# Tuning a minibinder against a histidine kinase

Our starting design is a 63-residue minibinder whose three helices all rest against a histidine kinase from Verrucomicrobiota. The target sequence may represent just one domain of that protein.

Target: MRKKILIVEDDADLLSLLRLTLKQRGHSVATASNGIEALKKARSLLPDLMVLDLVLPELDGFAVCETLRKHRETANIKVVMLTGLSSEFTRYAGFEAGCNDYVTKPFTPAEIVSKIDYWLKQGSDAMAEDSFISEQSVSQARGR

Starting design: MDESFERFENSDDPEERRLFEEFRDLVEELRRNPDASPDVRARLKRKARRAAMRLLRYAKRNR

In silico complex, binder last:
Amino acid sequence: MRKKILIVEDDADLLSLLRLTLKQRGHSVATASNGIEALKKARSLLPDLMVLDLVLPELDGFAVCETLRKHRETANIKVVMLTGLSSEFTRYAGFEAGCNDYVTKPFTPAEIVSKIDYWLKQGSDAMAEDSFISEQSVSQARGR
Amino acid sequence: MDESFERFENSDDPEERRLFEEFRDLVEELRRNPDASPDVRARLKRKARRAAMRLLRYAKRNR
Repeated sequence: MRKKILIVEDDADLLSLLRLTLKQRGHSVATASNGIEALKKARSLLPDLMVLDLVLPELDGFAVCETLRKHRETANIKVVMLTGLSSEFTRYAGFEAGCNDYVTKPFTPAEIVSKIDYWLKQGSDAMAEDSFISEQSVSQARGR
Repeated sequence: MDESFERFENSDDPEERRLFEEFRDLVEELRRNPDASPDVRARLKRKARRAAMRLLRYAKRNR
């Protein structure tokens, strides 16, 4: 099924790779290279999913996601965050900002496609459940 | 330990290591103080988030 995806990434090479990969999957793909542009385009395009790099000029990915969740028009956009620092804190901070999932850099095209396909199949009422529940449960369930 | 922690902790760039240590210290302070007031915890989270961003922006610019 064709979906609308907004890719937010300031690294031109990675942006090009992601765009090609997702267009080859049959999706409509828009791009933004900073957080302000991302918010503007999210409001005008209302994508089904945003691929959001954590490190951006101006607003960072946490701030972009927080802002999306505060406004009704964009609150249900699925957000998959790209991060170069995979830690319990950065995953938890992403949850607090409202992201649905993560991919840690470096990643393969297959990894990002898998995450995107999963979230594009979820209905509008399937928000953040895996990241919210799994992160807290995994931390507590690992034992002490 | 996360794979990205190992990368930054063992970086041969002293500034990258210093920025990572700042981030790590703030995260550990959060972990060791679960009973701190909501205001204190919120401030520490903001500091840790800023430290993470400083580290990641530095790493991106210097590669």

The binder's first helix lies along the target loop carrying Leu85, Ser86 and Ser87. Its second and third helices gather around target Phe89, and the third continues past target Val55 to an acidic cluster of Glu9, Asp10 and Asp53.

Every structure and binding effect here comes from computation, not experiment. Each round modifies the best design so far, called the parent sequence, and is compared with it.

## Round 1: Met53Lys/Arg57Met

Both positions are on the binder's third helix. Met53 rests against target Leu54, Val55 and Asp60, while Arg57 hydrogen-bonds to the backbone of target Leu56.

Predicted affinity falls sharply, and the variant cannot be placed reliably on the target. Charging a largely nonpolar contact could be responsible, as could removing the hydrogen-bond donor.

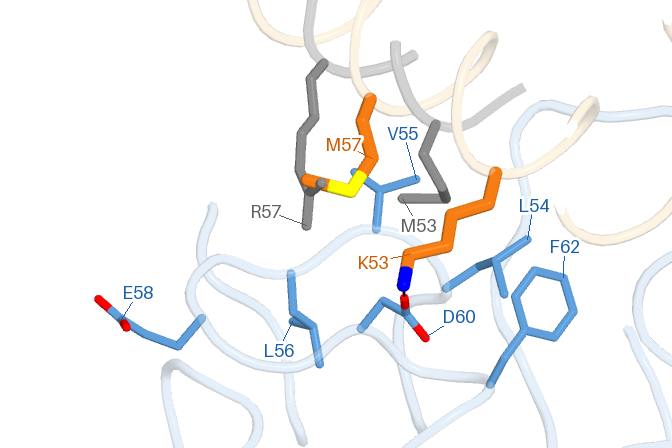
Met53Lys/Arg57Met near target Leu54, Val55, Leu56 and Asp60, with old side chains in gray, new ones in orange and target residues in blue. Dashes in these pictures mark polar contacts in a single prediction; the description keeps to bonds found in a majority of the models.

## Round 2: Met53Asn/Leu56Thr

Met53 changes again, now with the binder's own Leu56, which touches target Val55, Gly84 and Leu85.

This pair is predicted to bind far worse, with no dependable binding arrangement. Both replacements are smaller and more polar, so they probably cover this greasy surface poorly.

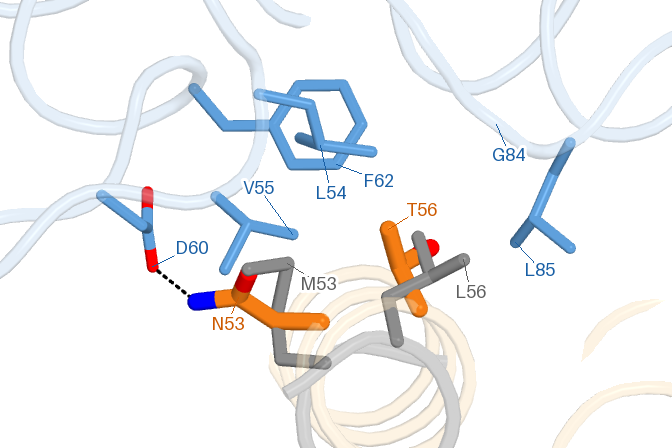
Met53Asn/Leu56Thr beside target Leu54, Val55, Gly84 and Leu85.

## Round 3: Arg31Gln

Arg31, on the binder's second helix, has no lasting contact with the target. Glutamine removes its charge but stays polar.

Predicted affinity is essentially unchanged, and the parent sequence stands. Gln31 also finds no regular partner, which may be why the swap matters little.

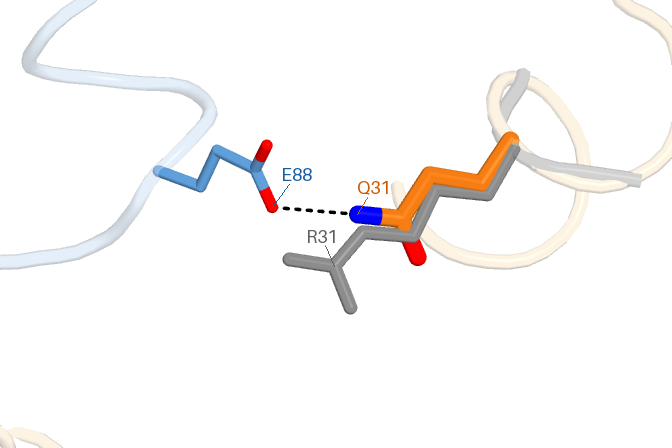
Arg31Gln and target Glu88.

## Round 4: Phe8Trp

Phe8, on the binder's first helix, leans on target Leu85. Tryptophan offers a larger ring system with a hydrogen-bond donor.

The variant performs about as well in silico and is not kept. Trp8 retains the Leu85 contact and hydrogen-bonds to the backbone of target Gly84. That bond may only repay the cost of taking both partners out of water.

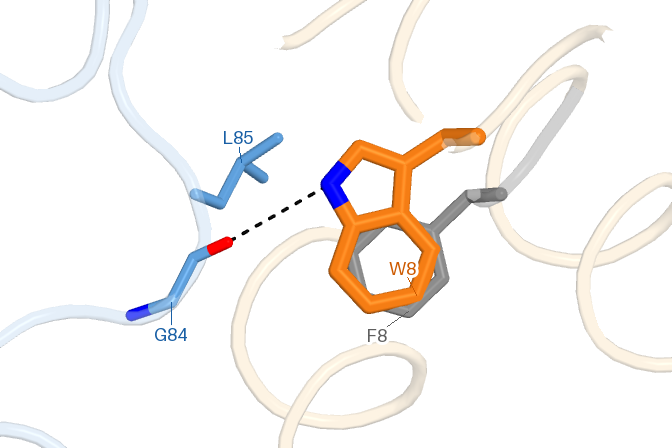
Phe8Trp beside target Gly84 and Leu85.

## Round 5: Phe5Leu/Phe23Met

Two binder rings give way to flexible hydrophobic side chains. Phe5, on the first helix, touches target Leu85 and Ser87; Phe23, on the second, touches target Leu85 and Phe89.

Predicted affinity holds level, so the starting design remains the parent sequence. Both new residues settle against target Phe89 and leave Leu85, while binder Leu30 loses Phe89. The packing seems to be redistributed without net gain.

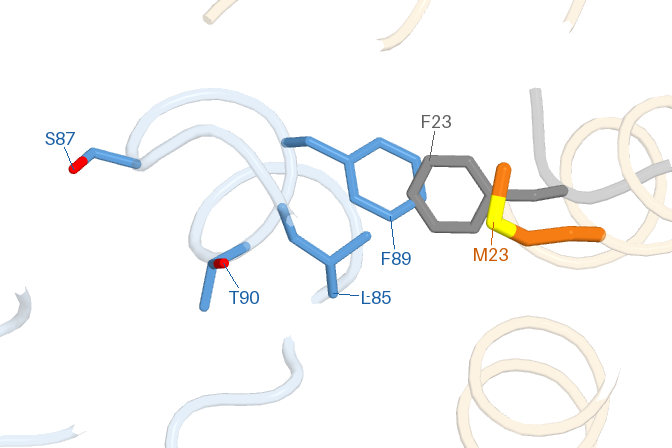
Phe23Met among target Leu85, Ser87, Phe89 and Thr90.

## Round 6: Phe5Leu/Leu30Phe

Phe5Leu returns beside target Leu85 and Ser87, this time with a substitution at Leu30, a second-helix residue touching target Phe89.

Predicted affinity rises, and both substitutions enter the parent sequence. Leu5 contacts target Ser87, while Phe30 meets target Phe89 and Tyr92. Extra aromatic packing is a plausible explanation, although neither substitution is tested alone.

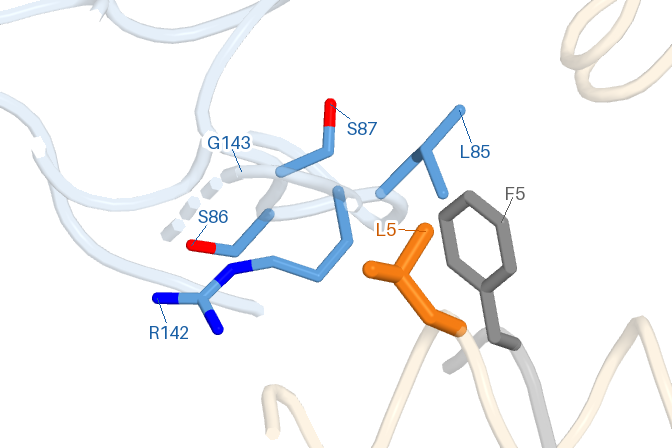
Phe5Leu near target Leu85, Ser86 and Ser87.

## Round 7: Ala52Leu

Ala52, on the binder's third helix, only grazes target Leu85 and Thr90. Leucine extends it by three carbons.

The variant outperforms the parent sequence in silico and replaces it. Leu52 nestles against target Phe62 and Thr90, apparently filling space that alanine leaves empty. Elsewhere, binder Leu5 picks up target Leu85 and binder Phe30 reaches Glu135 and Val138 near the target's C-terminus, though some packing is lost, including binder Lys45 against target Phe89.

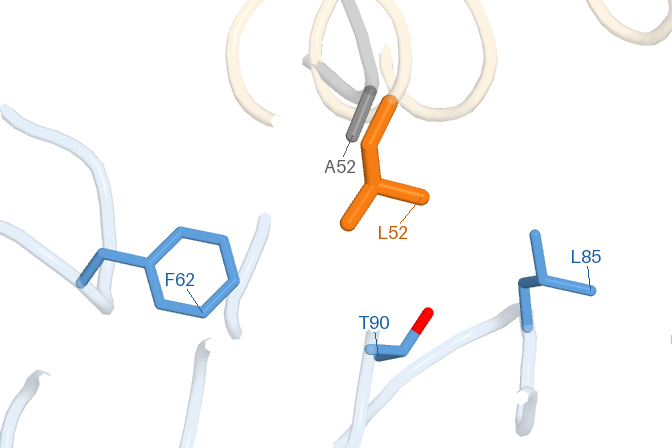
Ala52Leu with target Phe62, Leu85 and Thr90.

## Round 8: Leu52His/Arg57Ile

Binder Leu52, against target Phe62 and Thr90, becomes a polar ring. Binder Arg57, bonded to the backbone of target Leu56, becomes a branched hydrocarbon.

The combination is predicted to bind far worse. His52 hydrogen-bonds to target Thr90 but loses Phe62, and Ile57 merely brushes target Val55. The cost could come from poorer hydrophobic packing, the missing backbone bond, or both.

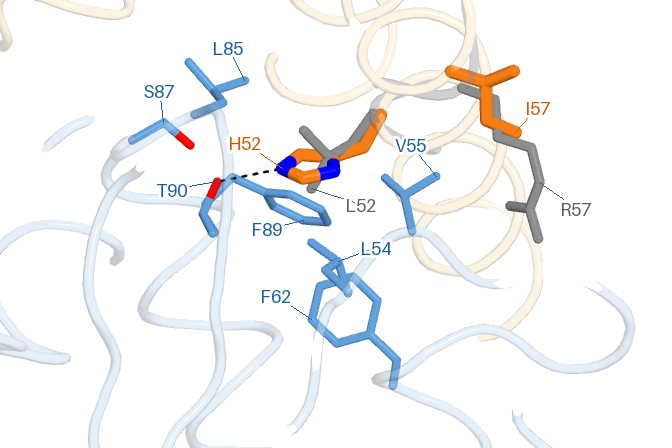
Leu52His/Arg57Ile near target Val55, Phe62 and Thr90.

## Round 9: Leu52Arg

Here binder Leu52 changes alone, bringing a long, positively charged side chain to its spot by target Phe62 and Thr90.

Predicted affinity falls steeply, and no trustworthy model of the complex emerges. Arginine is probably too long for the space and too costly to bury.

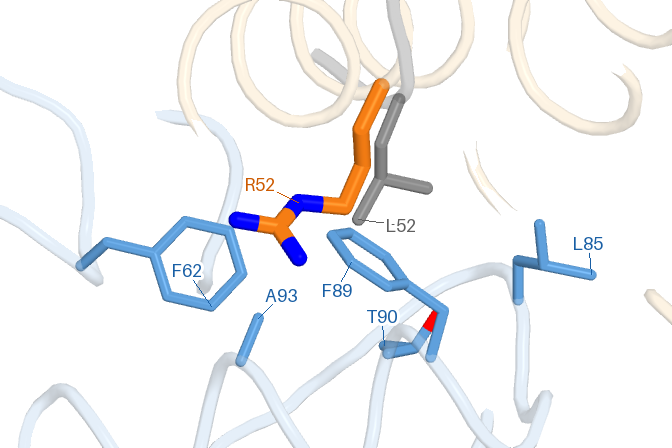
Leu52Arg laid onto the earlier design's pose, with target Phe62, Phe89 and Thr90.

## Round 10: Asp2Tyr/Arg57Val

Asp2, at the start of the binder's first helix, hydrogen-bonds to target Ser86. Binder Arg57 still holds the backbone of target Leu56.

This variant underperforms by a wide margin in silico. Tyr2 has no stable partner, Val57 scarcely reaches target Val55, and binder Ser4 and Phe30 lose target Ser86 and Phe89, respectively. Every Arg57 replacement so far accompanies a large drop, which suggests a role for it, but each has a companion substitution.

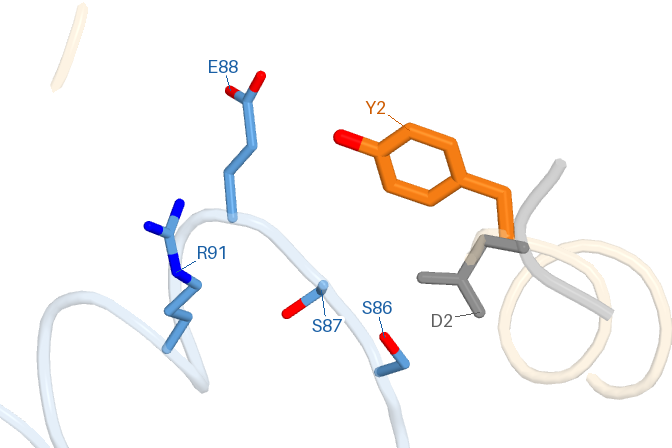
Asp2Tyr near target Ser86, Ser87, Glu88 and Arg91.

## Round 11: Asp2Asn

Binder Asp2, the partner of target Ser86, now becomes a neutral residue of similar shape.

Predicted binding stays about the same, and aspartate is retained. Asn2 makes no persistent contact, so the hydrogen bond from this position looks dispensable. Its loss alone is unlikely to explain the previous round.

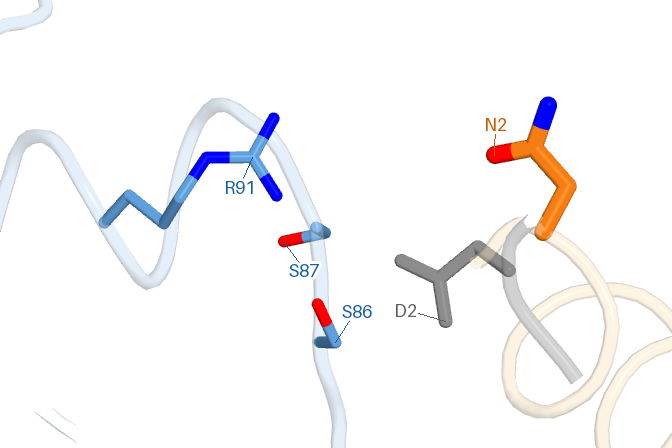
Asp2Asn with target Ser86, Ser87 and Arg91.

## Round 12: Ser4Ala/Arg46Ser

On the binder's first helix, Ser4 touches target Leu85 and hydrogen-bonds to the backbone of Ser86. Arg46, on the third, has no consistent target partner.

The pair is predicted to bind worse. Ala4 only skims target Gly84 and Leu85, and binder Phe23 loses Leu85. Removing serine's hydroxyl is a likely cause, though an indirect effect of Arg46Ser cannot be excluded.

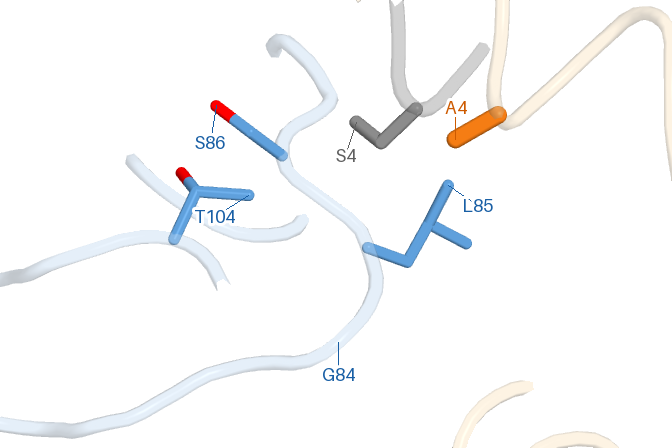
Ser4Ala beside target Gly84, Leu85 and Ser86.

## Round 13: Leu52Gln

Glutamine puts a neutral amide where binder Leu52 meets target Phe62 and Thr90.

Predicted affinity falls, so leucine stays. Gln52 touches target Leu85 and hydrogen-bonds to Thr90 but, like histidine, gives up Phe62. With alanine and arginine also trailing leucine, this site appears to prefer moderate nonpolar bulk to a hydrogen bond.

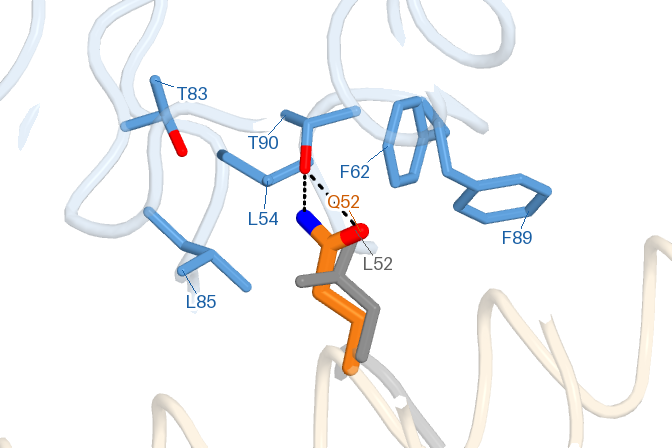
Leu52Gln among target Phe62, Leu85 and Thr90.

## Round 14: Met1Ser

Met1 sits just ahead of the binder's first helix, without a sustained target contact. Serine is smaller and more polar.

The variant is predicted to bind better and becomes the parent sequence. Ser1 makes only glancing contact with target Ser86 and Thr104, too little to explain the gain.

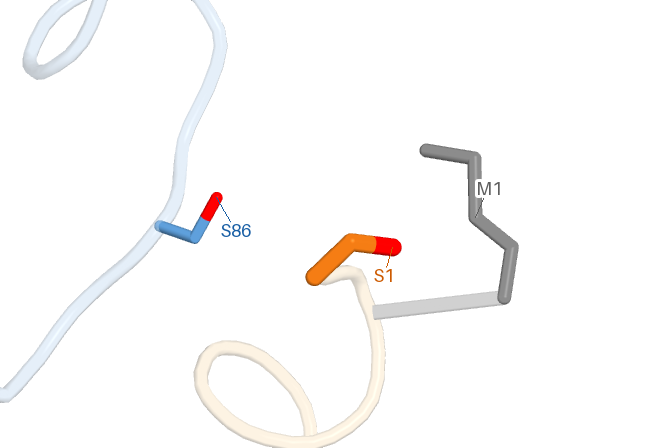
Met1Ser near target Ser86, with the old binder laid onto the new pose.

## Round 15: Phe23Leu/Phe30Gly

Both substitutions remove rings from the binder's second helix. Phe23 touches target Leu85 and Phe89, while Phe30 lies against target Phe89, Tyr92, Glu135 and Val138.

In silico, the pair underperforms. Leu23 keeps only Phe89, and Gly30 has no side chain to offer. Lost packing probably contributes, and glycine may also loosen the helix.

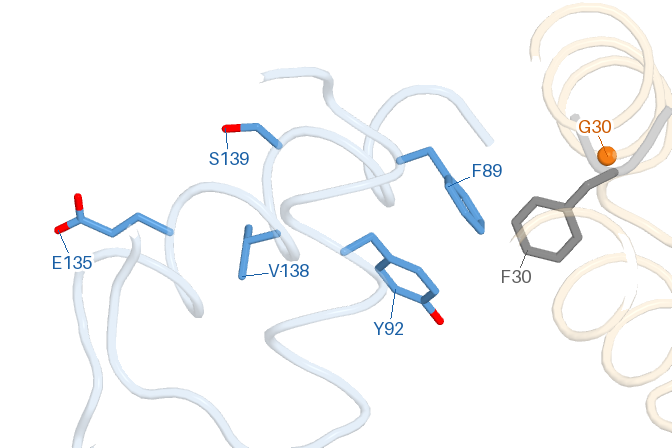
Phe30Gly with target Phe89, Tyr92, Glu135 and Val138.

## Round 16: Phe30Leu/Arg31Leu

Binder Phe30, with those same partners, reverts to leucine. Its neighbor Arg31 by now forms a salt bridge with target Glu88, touches Val138 and Ser139, and hydrogen-bonds to the Val138 backbone.

A large fall in predicted affinity follows. Leu30 holds only target Phe89, and Leu31 disengages. Giving up aromatic packing and a charge pair together may account for the size of the drop.

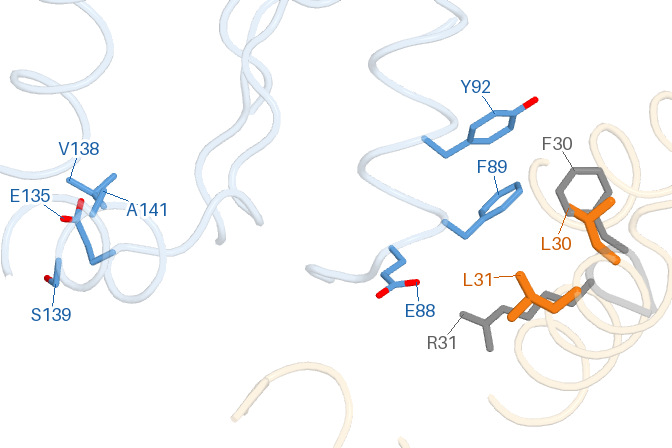
Phe30Leu/Arg31Leu near target Glu88, Phe89, Tyr92 and Val138.

## Round 17: Arg31Lys/Lys45Phe

Binder Arg31, engaging target Glu88, Val138 and Ser139, trades one positive group for another. Lys45, on the third helix, packs against and hydrogen-bonds to target Tyr92 and forms salt bridges with target Glu96 and Glu135.

Predicted affinity rises, and both substitutions are carried forward. Lys31 keeps the Glu88 salt bridge, while Phe45 spreads over target Phe89, Tyr92, Ala93 and Glu96. Broader packing on this helix may outweigh the lost polar and C-terminal contacts, though the two substitutions' shares cannot be separated.

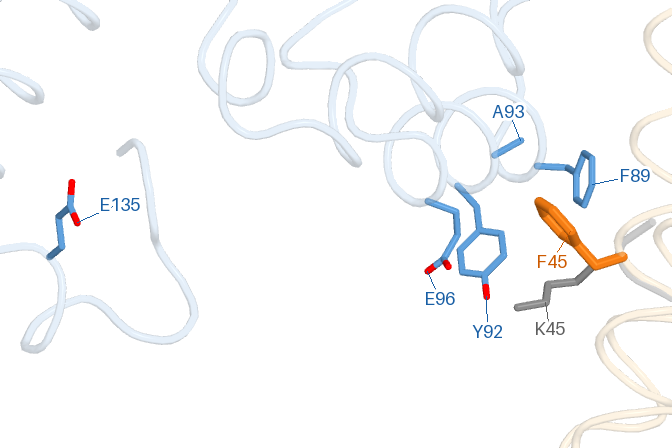
Lys45Phe with target Phe89, Tyr92, Ala93 and Glu96.

## Round 18: Arg63Gln

Arg63, at the binder's C-terminus, has no regular contact with the target.

Predicted affinity is about level, and the parent sequence stays. Gln63 only brushes target Asp11, and binder Lys31 gains contact with target Val138. Position 63 seems too peripheral to matter much.

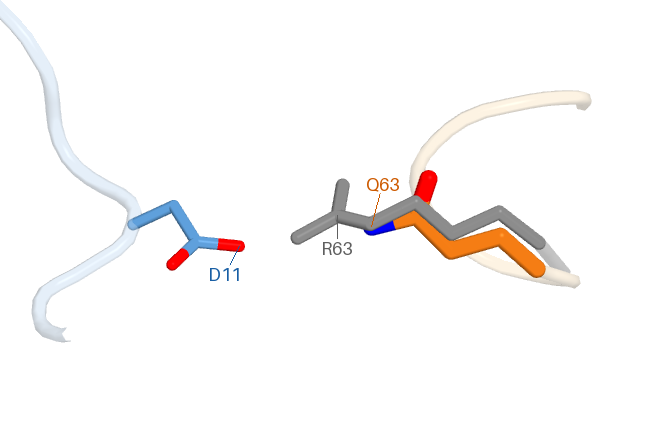
Arg63Gln near target Asp11, with the old binder laid onto the new pose.

## The resulting design

The best design comes from round 17 and carries Met1Ser/Phe5Leu/Leu30Phe/Arg31Lys/Lys45Phe/Ala52Leu. It is predicted to bind far better than the starting design, and its interface is modelled with confidence.

Final design: SDESLERFENSDDPEERRLFEEFRDLVEEFKRNPDASPDVRARLFRKARRALMRLLRYAKRNR

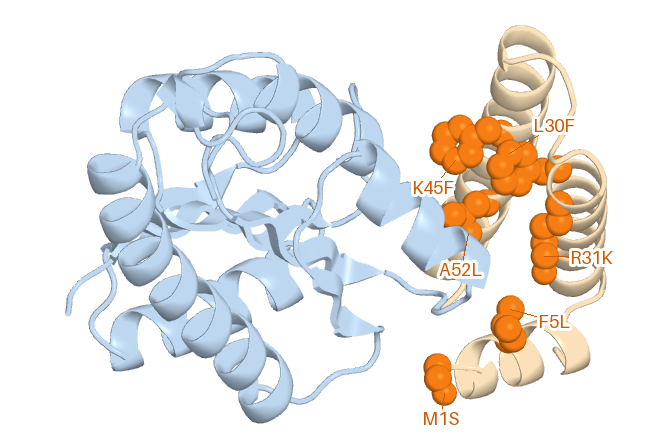
The whole final complex, with the target in pale blue, the binder in pale orange and side chains that differ from the start as orange spheres.

## What this target wants from a binder

The predictions favor a hydrophobic collar around target Phe89, built from binder Phe23, Val27, Phe30, Phe45 and Ala48. Aromatic rings at 30 and 45 also reach target Tyr92, although each arrives with a second substitution. The clearest preference is at binder position 52, where leucine meets target Phe62 and Thr90 and outperforms the small, polar and charged alternatives tried.

Along the target's Leu85 loop, the models support hydrophobic residues at binder positions 5 and 8, with some freedom in size, and a hydrogen-bonding serine at 4. Serine is also favored over methionine at 1, for unclear reasons.

Positive charges line the modelled interface: binder Lys31 pairs with target Glu88, binder Arg49 with target Glu66, and binder Lys60 with the acidic cluster. Positions 49 and 60 are never varied, so their importance is inferred from contacts alone.

Paired substitutions argue for keeping binder Met53 and Leu56 nonpolar and for retaining Arg57, even though its backbone bond is not among the final contacts. The predictions also discourage stripping rings from the second helix or trading the hydrophobic fit at position 52 for a hydrogen bond or a charge.